Q: What is the target, and where is its site?

A: It is RNA polymerase sigma-70 factor from Cytophagales, possibly a single domain of it. The site is largely helical, mixing hydrophobic and charged side chains.

Q: The target sequence is: MFRAKKRPFDLEEVLSGCLKNRQSAQKTLYEKYYGFAKNISLRYASGHDEAVEMVNDGFMKIFTKISMYDPNQSFDAWFKTVMVRSCIDYYRKNHKKVAFVDVDELHYLAYDDQLLERISAEEIIELIQNLPPAYRTVFSLYVVEGYSHAEIGKMLGINEGTSRSNLAKARMKMQEMVKIYVSDQNDYRNV

The starting minibinder, 64 residues long, is: MSDDDKEKLKSLKSLIKDFESGESKDMREVFKKFEDVEILFSSNKKDVKDLFKEVVNIFLFSPP

Predicted structure:
Amino acid sequence: MFRAKKRPFDLEEVLSGCLKNRQSAQKTLYEKYYGFAKNISLRYASGHDEAVEMVNDGFMKIFTKISMYDPNQSFDAWFKTVMVRSCIDYYRKNHKKVAFVDVDELHYLAYDDQLLERISAEEIIELIQNLPPAYRTVFSLYVVEGYSHAEIGKMLGINEGTSRSNLAKARMKMQEMVKIYVSDQNDYRNV
Amino acid sequence: MSDDDKEKLKSLKSLIKDFESGESKDMREVFKKFEDVEILFSSNKKDVKDLFKEVVNIFLFSPP
Repeated sequence: MFRAKKRPFDLEEVLSGCLKNRQSAQKTLYEKYYGFAKNISLRYASGHDEAVEMVNDGFMKIFTKISMYDPNQSFDAWFKTVMVRSCIDYYRKNHKKVAFVDVDELHYLAYDDQLLERISAEEIIELIQNLPPAYRTVFSLYVVEGYSHAEIGKMLGINEGTSRSNLAKARMKMQEMVKIYVSDQNDYRNV
Repeated sequence: MSDDDKEKLKSLKSLIKDFESGESKDMREVFKKFEDVEILFSSNKKDVKDLFKEVVNIFLFSPP
């Protein structure tokens, strides 16, 4: 009689190995958490290649900071916090210059709340990737991560007013992109 | 999905309904509650993708 010899993922064992800088444990954690890290990074990146860079930068910080993880707290929550912080550091290093975008003349096109029924979550993420980096970063921190403008200001090294302004501009640009995207889909469906 | 995860999703759905019905005007509370389930979204959980879309819709198209 054969018993399966599969070794299920054992987080405590893997974290113990990571604390000792064992490469096999680090590889196991990387493989297990890569998809999670990629999904986080995709809403901070301009596309796939940048998201992969953010993932790899983030894992370097995970391994460096693993001794700071409090085992009484959720590892997944700690991991996400470190990964989001790493995405912010990447942004500050590579994209901190604020882009000025003219979007204010379309404000009278207020619209029905059902537009997003026509696009997938993945397509929304792609639209977010097309935002200027400063607007994308504030959007993701505020809407997805739930941070306040005060907290965003500290994380990005900007004042609260700049965080509010960037969010307002992100909102206007996202409204525009969603309306265009849905309109283009309707044109294809009618052809 | 754990019982704790199911309760977080139920709580978020309730907040979204309260906001959409006009019983709540606190958009920030919705975003903070979505953060509780964001791990499920980033783990590609099916039901959370629909809630993500609702949260984004609230942000983009709710009146001020």

How are its mutants judged?

A: All structures and outcomes are computed, and none has experimental support.

Q: The binder's Phe52 rests on target Ala121, Ile124 and Ile125, and its Phe61 on target Leu116 and Gln175. What is the net effect of phenylalanine 52 to asparagine with phenylalanine 61 to tyrosine?

A: A large predicted loss, with no reliable placement. Asparagine probably suits that hydrophobic patch poorly, though neither mutation is isolated.

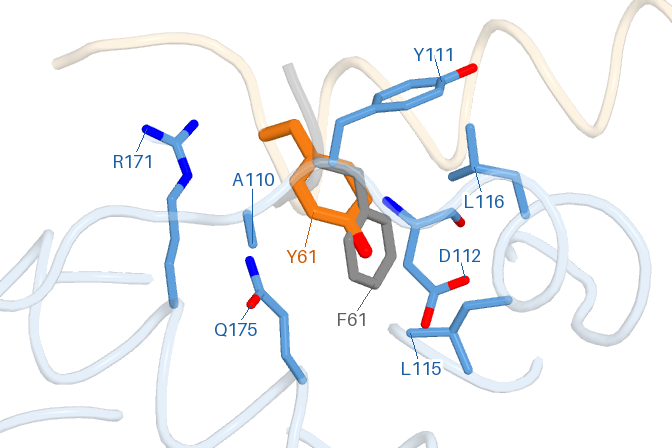
Phenylalanine 61 to tyrosine near target Leu116 and Gln175, with the old side chain gray, the new orange and target residues blue. Throughout, dashed lines are the polar contacts of just the one model drawn; the discussion ignores those that don't recur across predictions.

Q: Phe31 touches target Tyr142 and Val143; Phe59 touches target Phe139, Val143, Leu167 and Arg171. Where does phenylalanine 31 to alanine with phenylalanine 59 to methionine stand?

A: Behind the parent, as modelled. Ala31 only grazes the target, and Met59 meets target Tyr142 but loses Phe139 and Leu167. Removing either ring could cost packing.

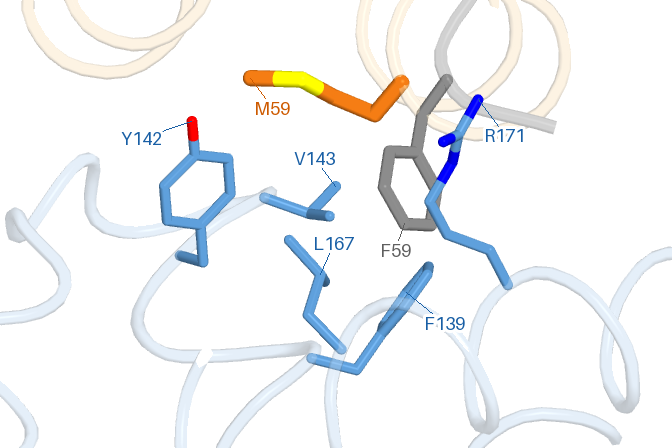
Phenylalanine 59 to methionine among target Phe139, Tyr142, Val143 and Leu167.

Q: Loop residue Phe41 has no lasting contact, while Phe59 sits in that pocket. What does phenylalanine 41 to methionine with phenylalanine 59 to tyrosine do?

A: It loosens the predicted interaction. Met41 stays free and Tyr59 keeps the same partners, so their contacts don't explain it. The pocket may disfavor a hydroxyl.

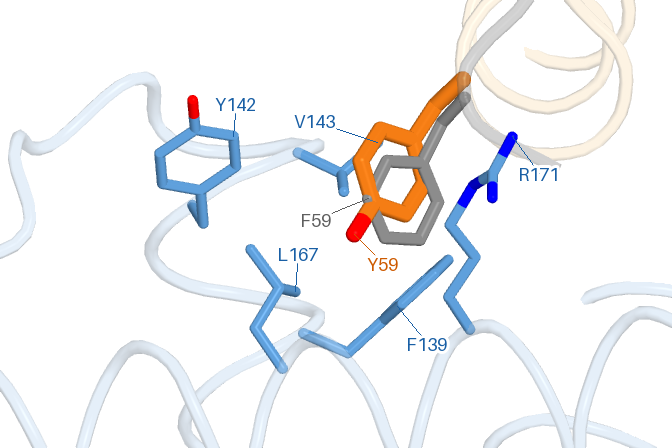
Phenylalanine 59 to tyrosine among target Phe139, Val143, Leu167 and Arg171.

Q: Arg28 contacts target Tyr142 and Ser148 and hydrogen-bonds to the Gly146 and Tyr147 backbone. Phe61 touches target Leu116 and Gln175, and Ser62's backbone bonds to target Arg171. Gain, loss or neutral for arginine 28 to methionine, phenylalanine 61 to tyrosine and serine 62 to tyrosine?

A: A predicted gain, making this the parent. Met28 lies against target Tyr142 and Gly146, Tyr61 reaches target Tyr111, Asp113 and Leu116, and Tyr62 keeps the backbone bond. The new packing may help. Tyr61's presence here also points to Asn52 as the earlier problem.

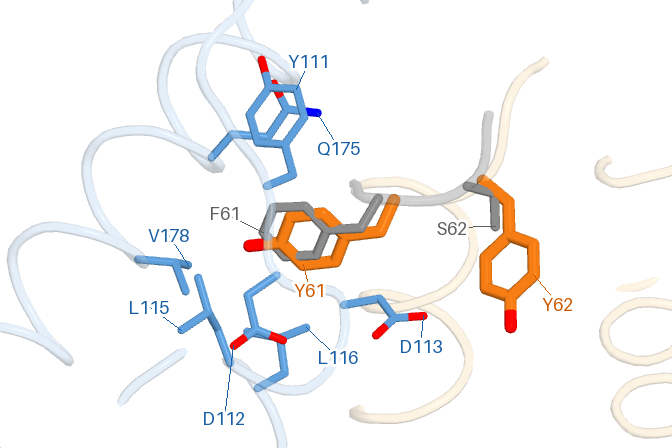
Phenylalanine 61 to tyrosine and serine 62 to tyrosine near target Tyr111, Leu116 and Gln175.

Q: Leu40 has no stable contact, Phe52 covers target Ile124 and Ile125, and Phe59 occupies its pocket. Tighter, looser or the same with leucine 40 to methionine, phenylalanine 52 to glutamate and phenylalanine 59 to tyrosine?

A: Much looser, by prediction. Met40 stays free and Tyr59 stays put, but Glu52 leaves the hydrophobic patch for a salt bridge with target Arg43, probably a poor exchange.

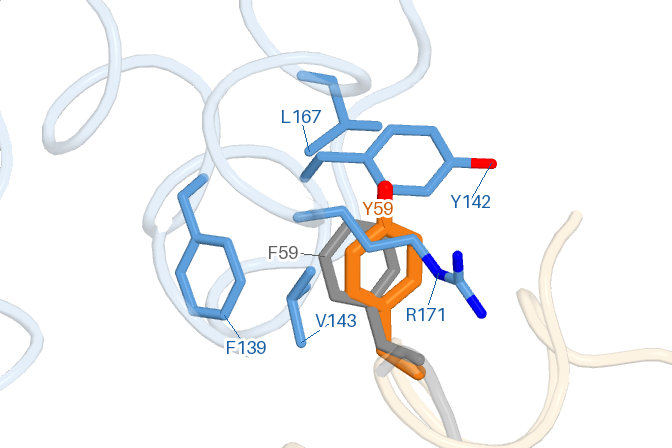
Phenylalanine 59 to tyrosine beside target Phe139, Val143 and Leu167.

Q: In the loop, Ile39 now just brushes target Asp76, and Lys45 has no regular partner. What happens with isoleucine 39 to threonine and lysine 45 to serine?

A: Predicted binding improves, and both carry forward. Thr39 settles against target Asp76 and Ala77, Ser45 stays free, and binder Ser43 gains a hydrogen bond to target Asn39. Smaller polar residues may seat the loop better.

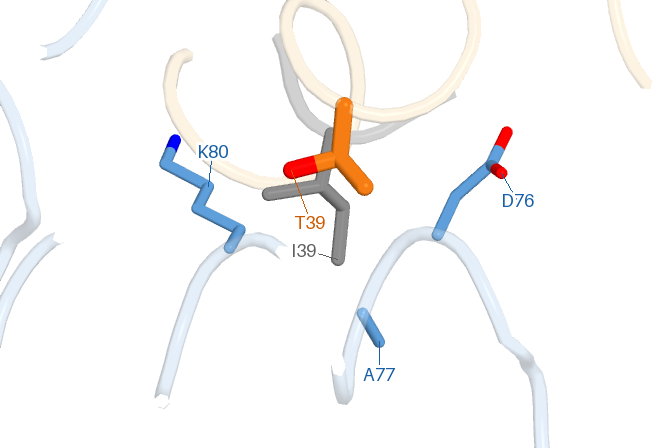
Isoleucine 39 to threonine near target Asp76, Ala77 and Lys80.

Q: Leu60 lies against target Arg171, Met174 and Gln175. Its backbone bonds to Arg171 and Gln175, and Tyr62's to Arg171. What is the net effect of leucine 60 to lysine with tyrosine 62 to glutamine?

A: A large computed loss, leaving no dependable pose. Lysine may sacrifice hydrophobic packing while bringing positive charge near target Arg171.

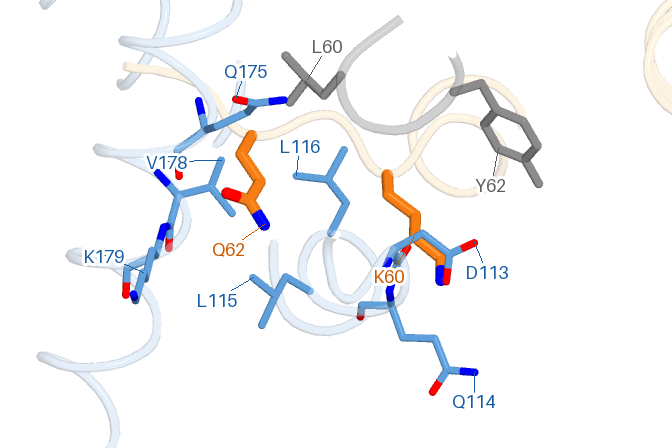
Leucine 60 to lysine and tyrosine 62 to glutamine, overlaid on the parent's pose near target Leu115, Gln175 and Val178.

Q: Phe34 grazes target Val144, and Val56 touches target Leu116, Ile124 and Phe139. Where does phenylalanine 34 to histidine with valine 56 to serine stand?

A: Far behind the parent in the prediction, with its position unresolved. Both add polarity against hydrophobic partners; Val56 probably has more to lose.

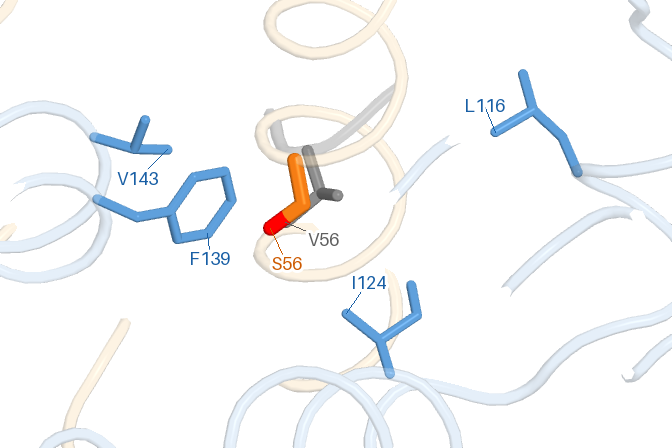
Valine 56 to serine near target Leu116, Ile124 and Phe139.

Q: Glu35 forms a salt bridge with target Lys80 but sits near target Glu145. Asn57 touches target Leu116. What does glutamate 35 to alanine with asparagine 57 to phenylalanine do?

A: It tightens the modelled interaction and becomes the parent. Ala35 bonds to target Lys80 through its backbone, and Phe57 spreads across target Leu115, Leu116, Ile119 and Ile124. Less repulsion, more hydrophobic contact, or both could be responsible.

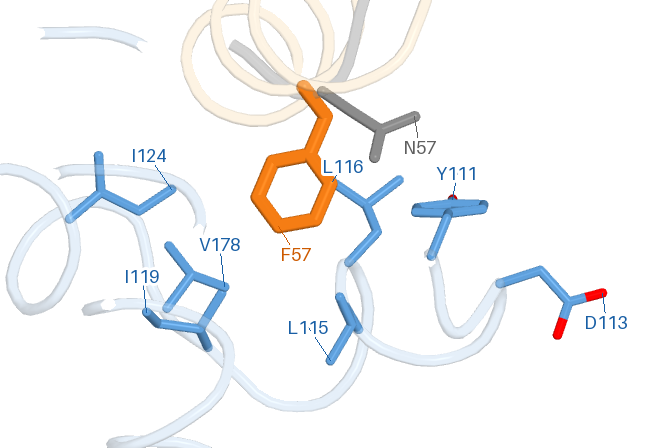
Asparagine 57 to phenylalanine among target Leu115, Leu116, Ile119 and Ile124.

Q: Phe52 now touches target Ala121, Ile124, Ile125 and Val144, while Glu54 skims target Leu116. Gain, loss or neutral for phenylalanine 52 to histidine with glutamate 54 to leucine?

A: A predicted loss. Leu54 leans on target Leu116, but His52 keeps only Ile125 and Val144. The smaller, more polar ring likely covers the patch less well.

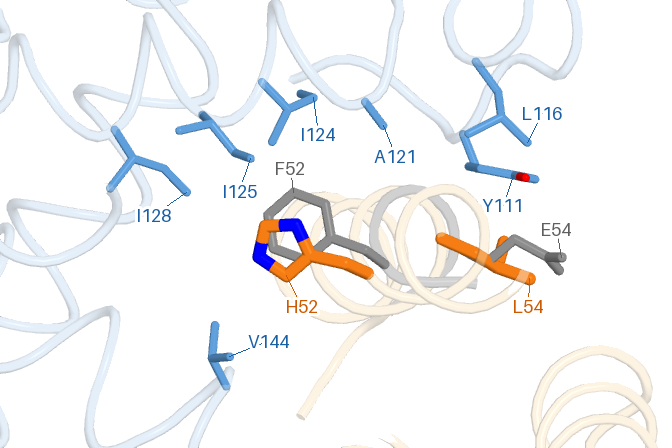
Phenylalanine 52 to histidine and glutamate 54 to leucine near target Leu116, Ile125 and Val144.

Q: Loop residues Glu23 and Pro63 lack consistent contacts. What is the verdict on glutamate 23 to lysine with proline 63 to glycine?

A: About the same predicted binding, so the parent stays. Lys23 remains free and Gly63 only brushes target Arg171, suggesting both are peripheral.

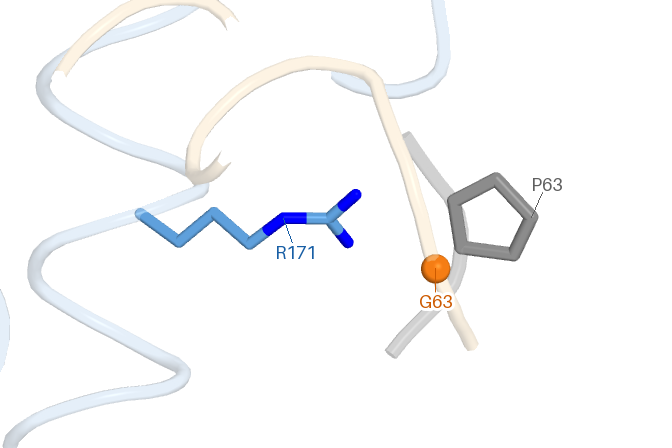
Proline 63 to glycine near target Arg171.

Q: Ser42 now has no lasting partner, and Glu54 skims target Leu116. What happens with serine 42 to glycine and glutamate 54 to glutamine?

A: Predicted binding is roughly unchanged, and neither is kept. Gly42 stays free and Gln54 still skims target Leu116. Gains and losses along the loop may cancel.

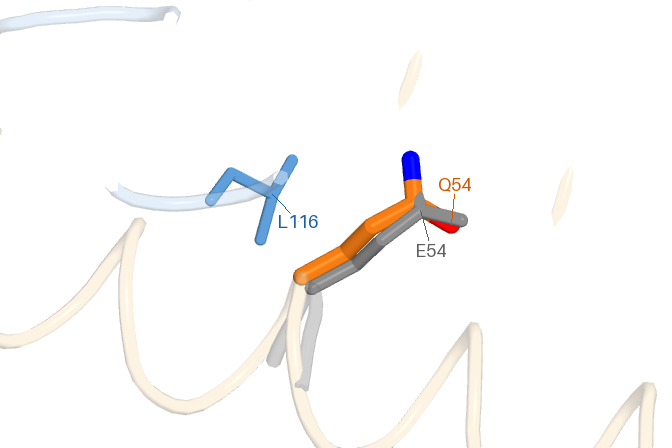
Glutamate 54 to glutamine beside target Leu116.

Q: Phe41 grazes target Asp76, Glu54 grazes target Leu116, and Leu60 meets target Arg171, Met174 and Gln175. What is the net effect of phenylalanine 41 to tyrosine, glutamate 54 to leucine and leucine 60 to arginine?

A: A predicted loss. Tyr41 reaches target Gly35, Phe36 and Asn39, while Leu54 adds little. Arg60 keeps its backbone bonds but no longer packs against target Arg171 or Met174, again suggesting positive charge fits poorly here.

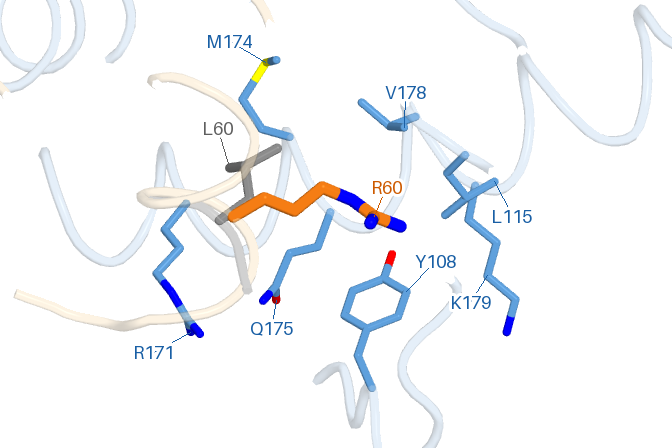
Leucine 60 to arginine near target Arg171, Met174 and Gln175.

Q: Glu38 forms salt bridges with target Arg43 and Lys80, Phe52 covers its patch, and Phe59 sits in its pocket. Where do glutamate 38 to leucine, phenylalanine 52 to leucine and phenylalanine 59 to tyrosine leave the mutant?

A: Behind the parent in predicted binding. Leu38 cannot form salt bridges, Leu52 holds only target Ile125, and Tyr59 loses target Tyr142. Any of these could contribute.

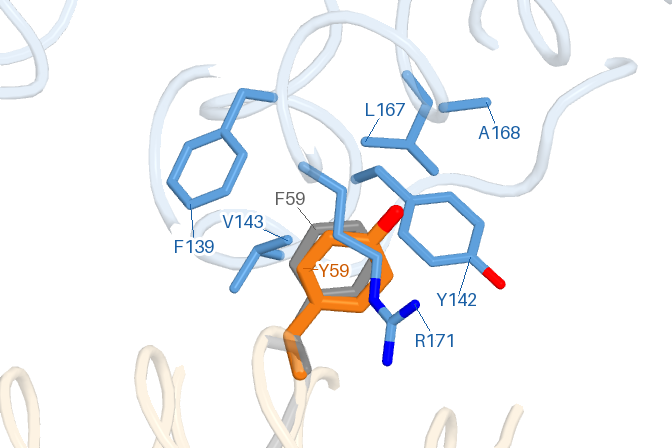
Phenylalanine 59 to tyrosine among target Phe139, Tyr142, Val143 and Leu167.

Q: Phe31 and Phe59 both touch target Tyr142 and Val143. What does phenylalanine 31 to leucine with phenylalanine 59 to proline do?

A: It greatly loosens the predicted interaction, and no credible pose emerges. Both rings are gone, and proline may distort the binder's third helix.

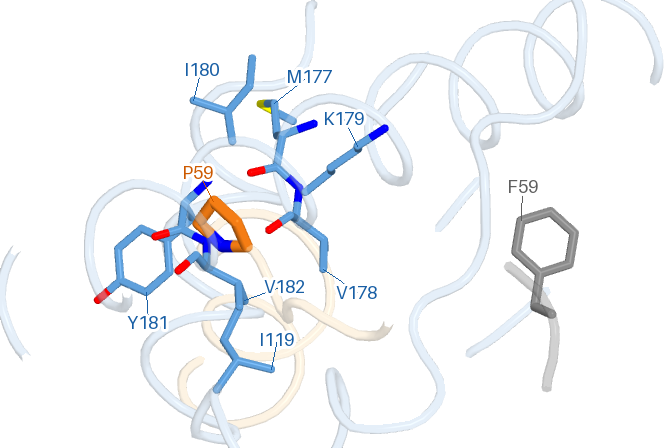
Phenylalanine 59 to proline, overlaid on the parent's pose, with target Ile119, Met177 and Val178.

Q: Which design comes out best?

A: The parent carrying Met28, Ala35, Thr39, Ser45, Phe57, Tyr61 and Tyr62. Its interface is confidently modelled, and its predicted binding is far better than at the start.

Its sequence is: MSDDDKEKLKSLKSLIKDFESGESKDMMEVFKKFADVETLFSSNSKDVKDLFKEVVFIFLYYPP

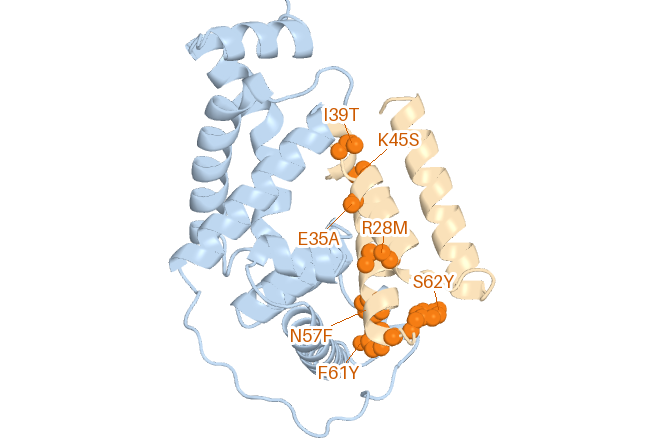
The final complex, target pale blue and binder pale orange, with side chains that differ from the start as orange spheres.

Q: What does this target want from a binder?

A: The mutations came in groups, so single-position preferences are inferred. The predictions favor a hydrophobic face on the third helix: Phe52, Val56 and Phe57 over the target surface around Leu116, Ile124 and Ile125, Phe59 between target Phe139, Val143 and Leu167, and Leu60 against target Met174. Backbone bonds to target Arg171 and Gln175 accompany that packing.

They also favor Met28 and Phe31 on target Tyr142, tyrosines at binder 61 and 62, small residues at 35 and 39, and acidic Glu38 between target Arg43 and Lys80. They disfavor polar or smaller side chains at binder 52 and 56, positive charge at 60, and tyrosine, methionine or proline at 59.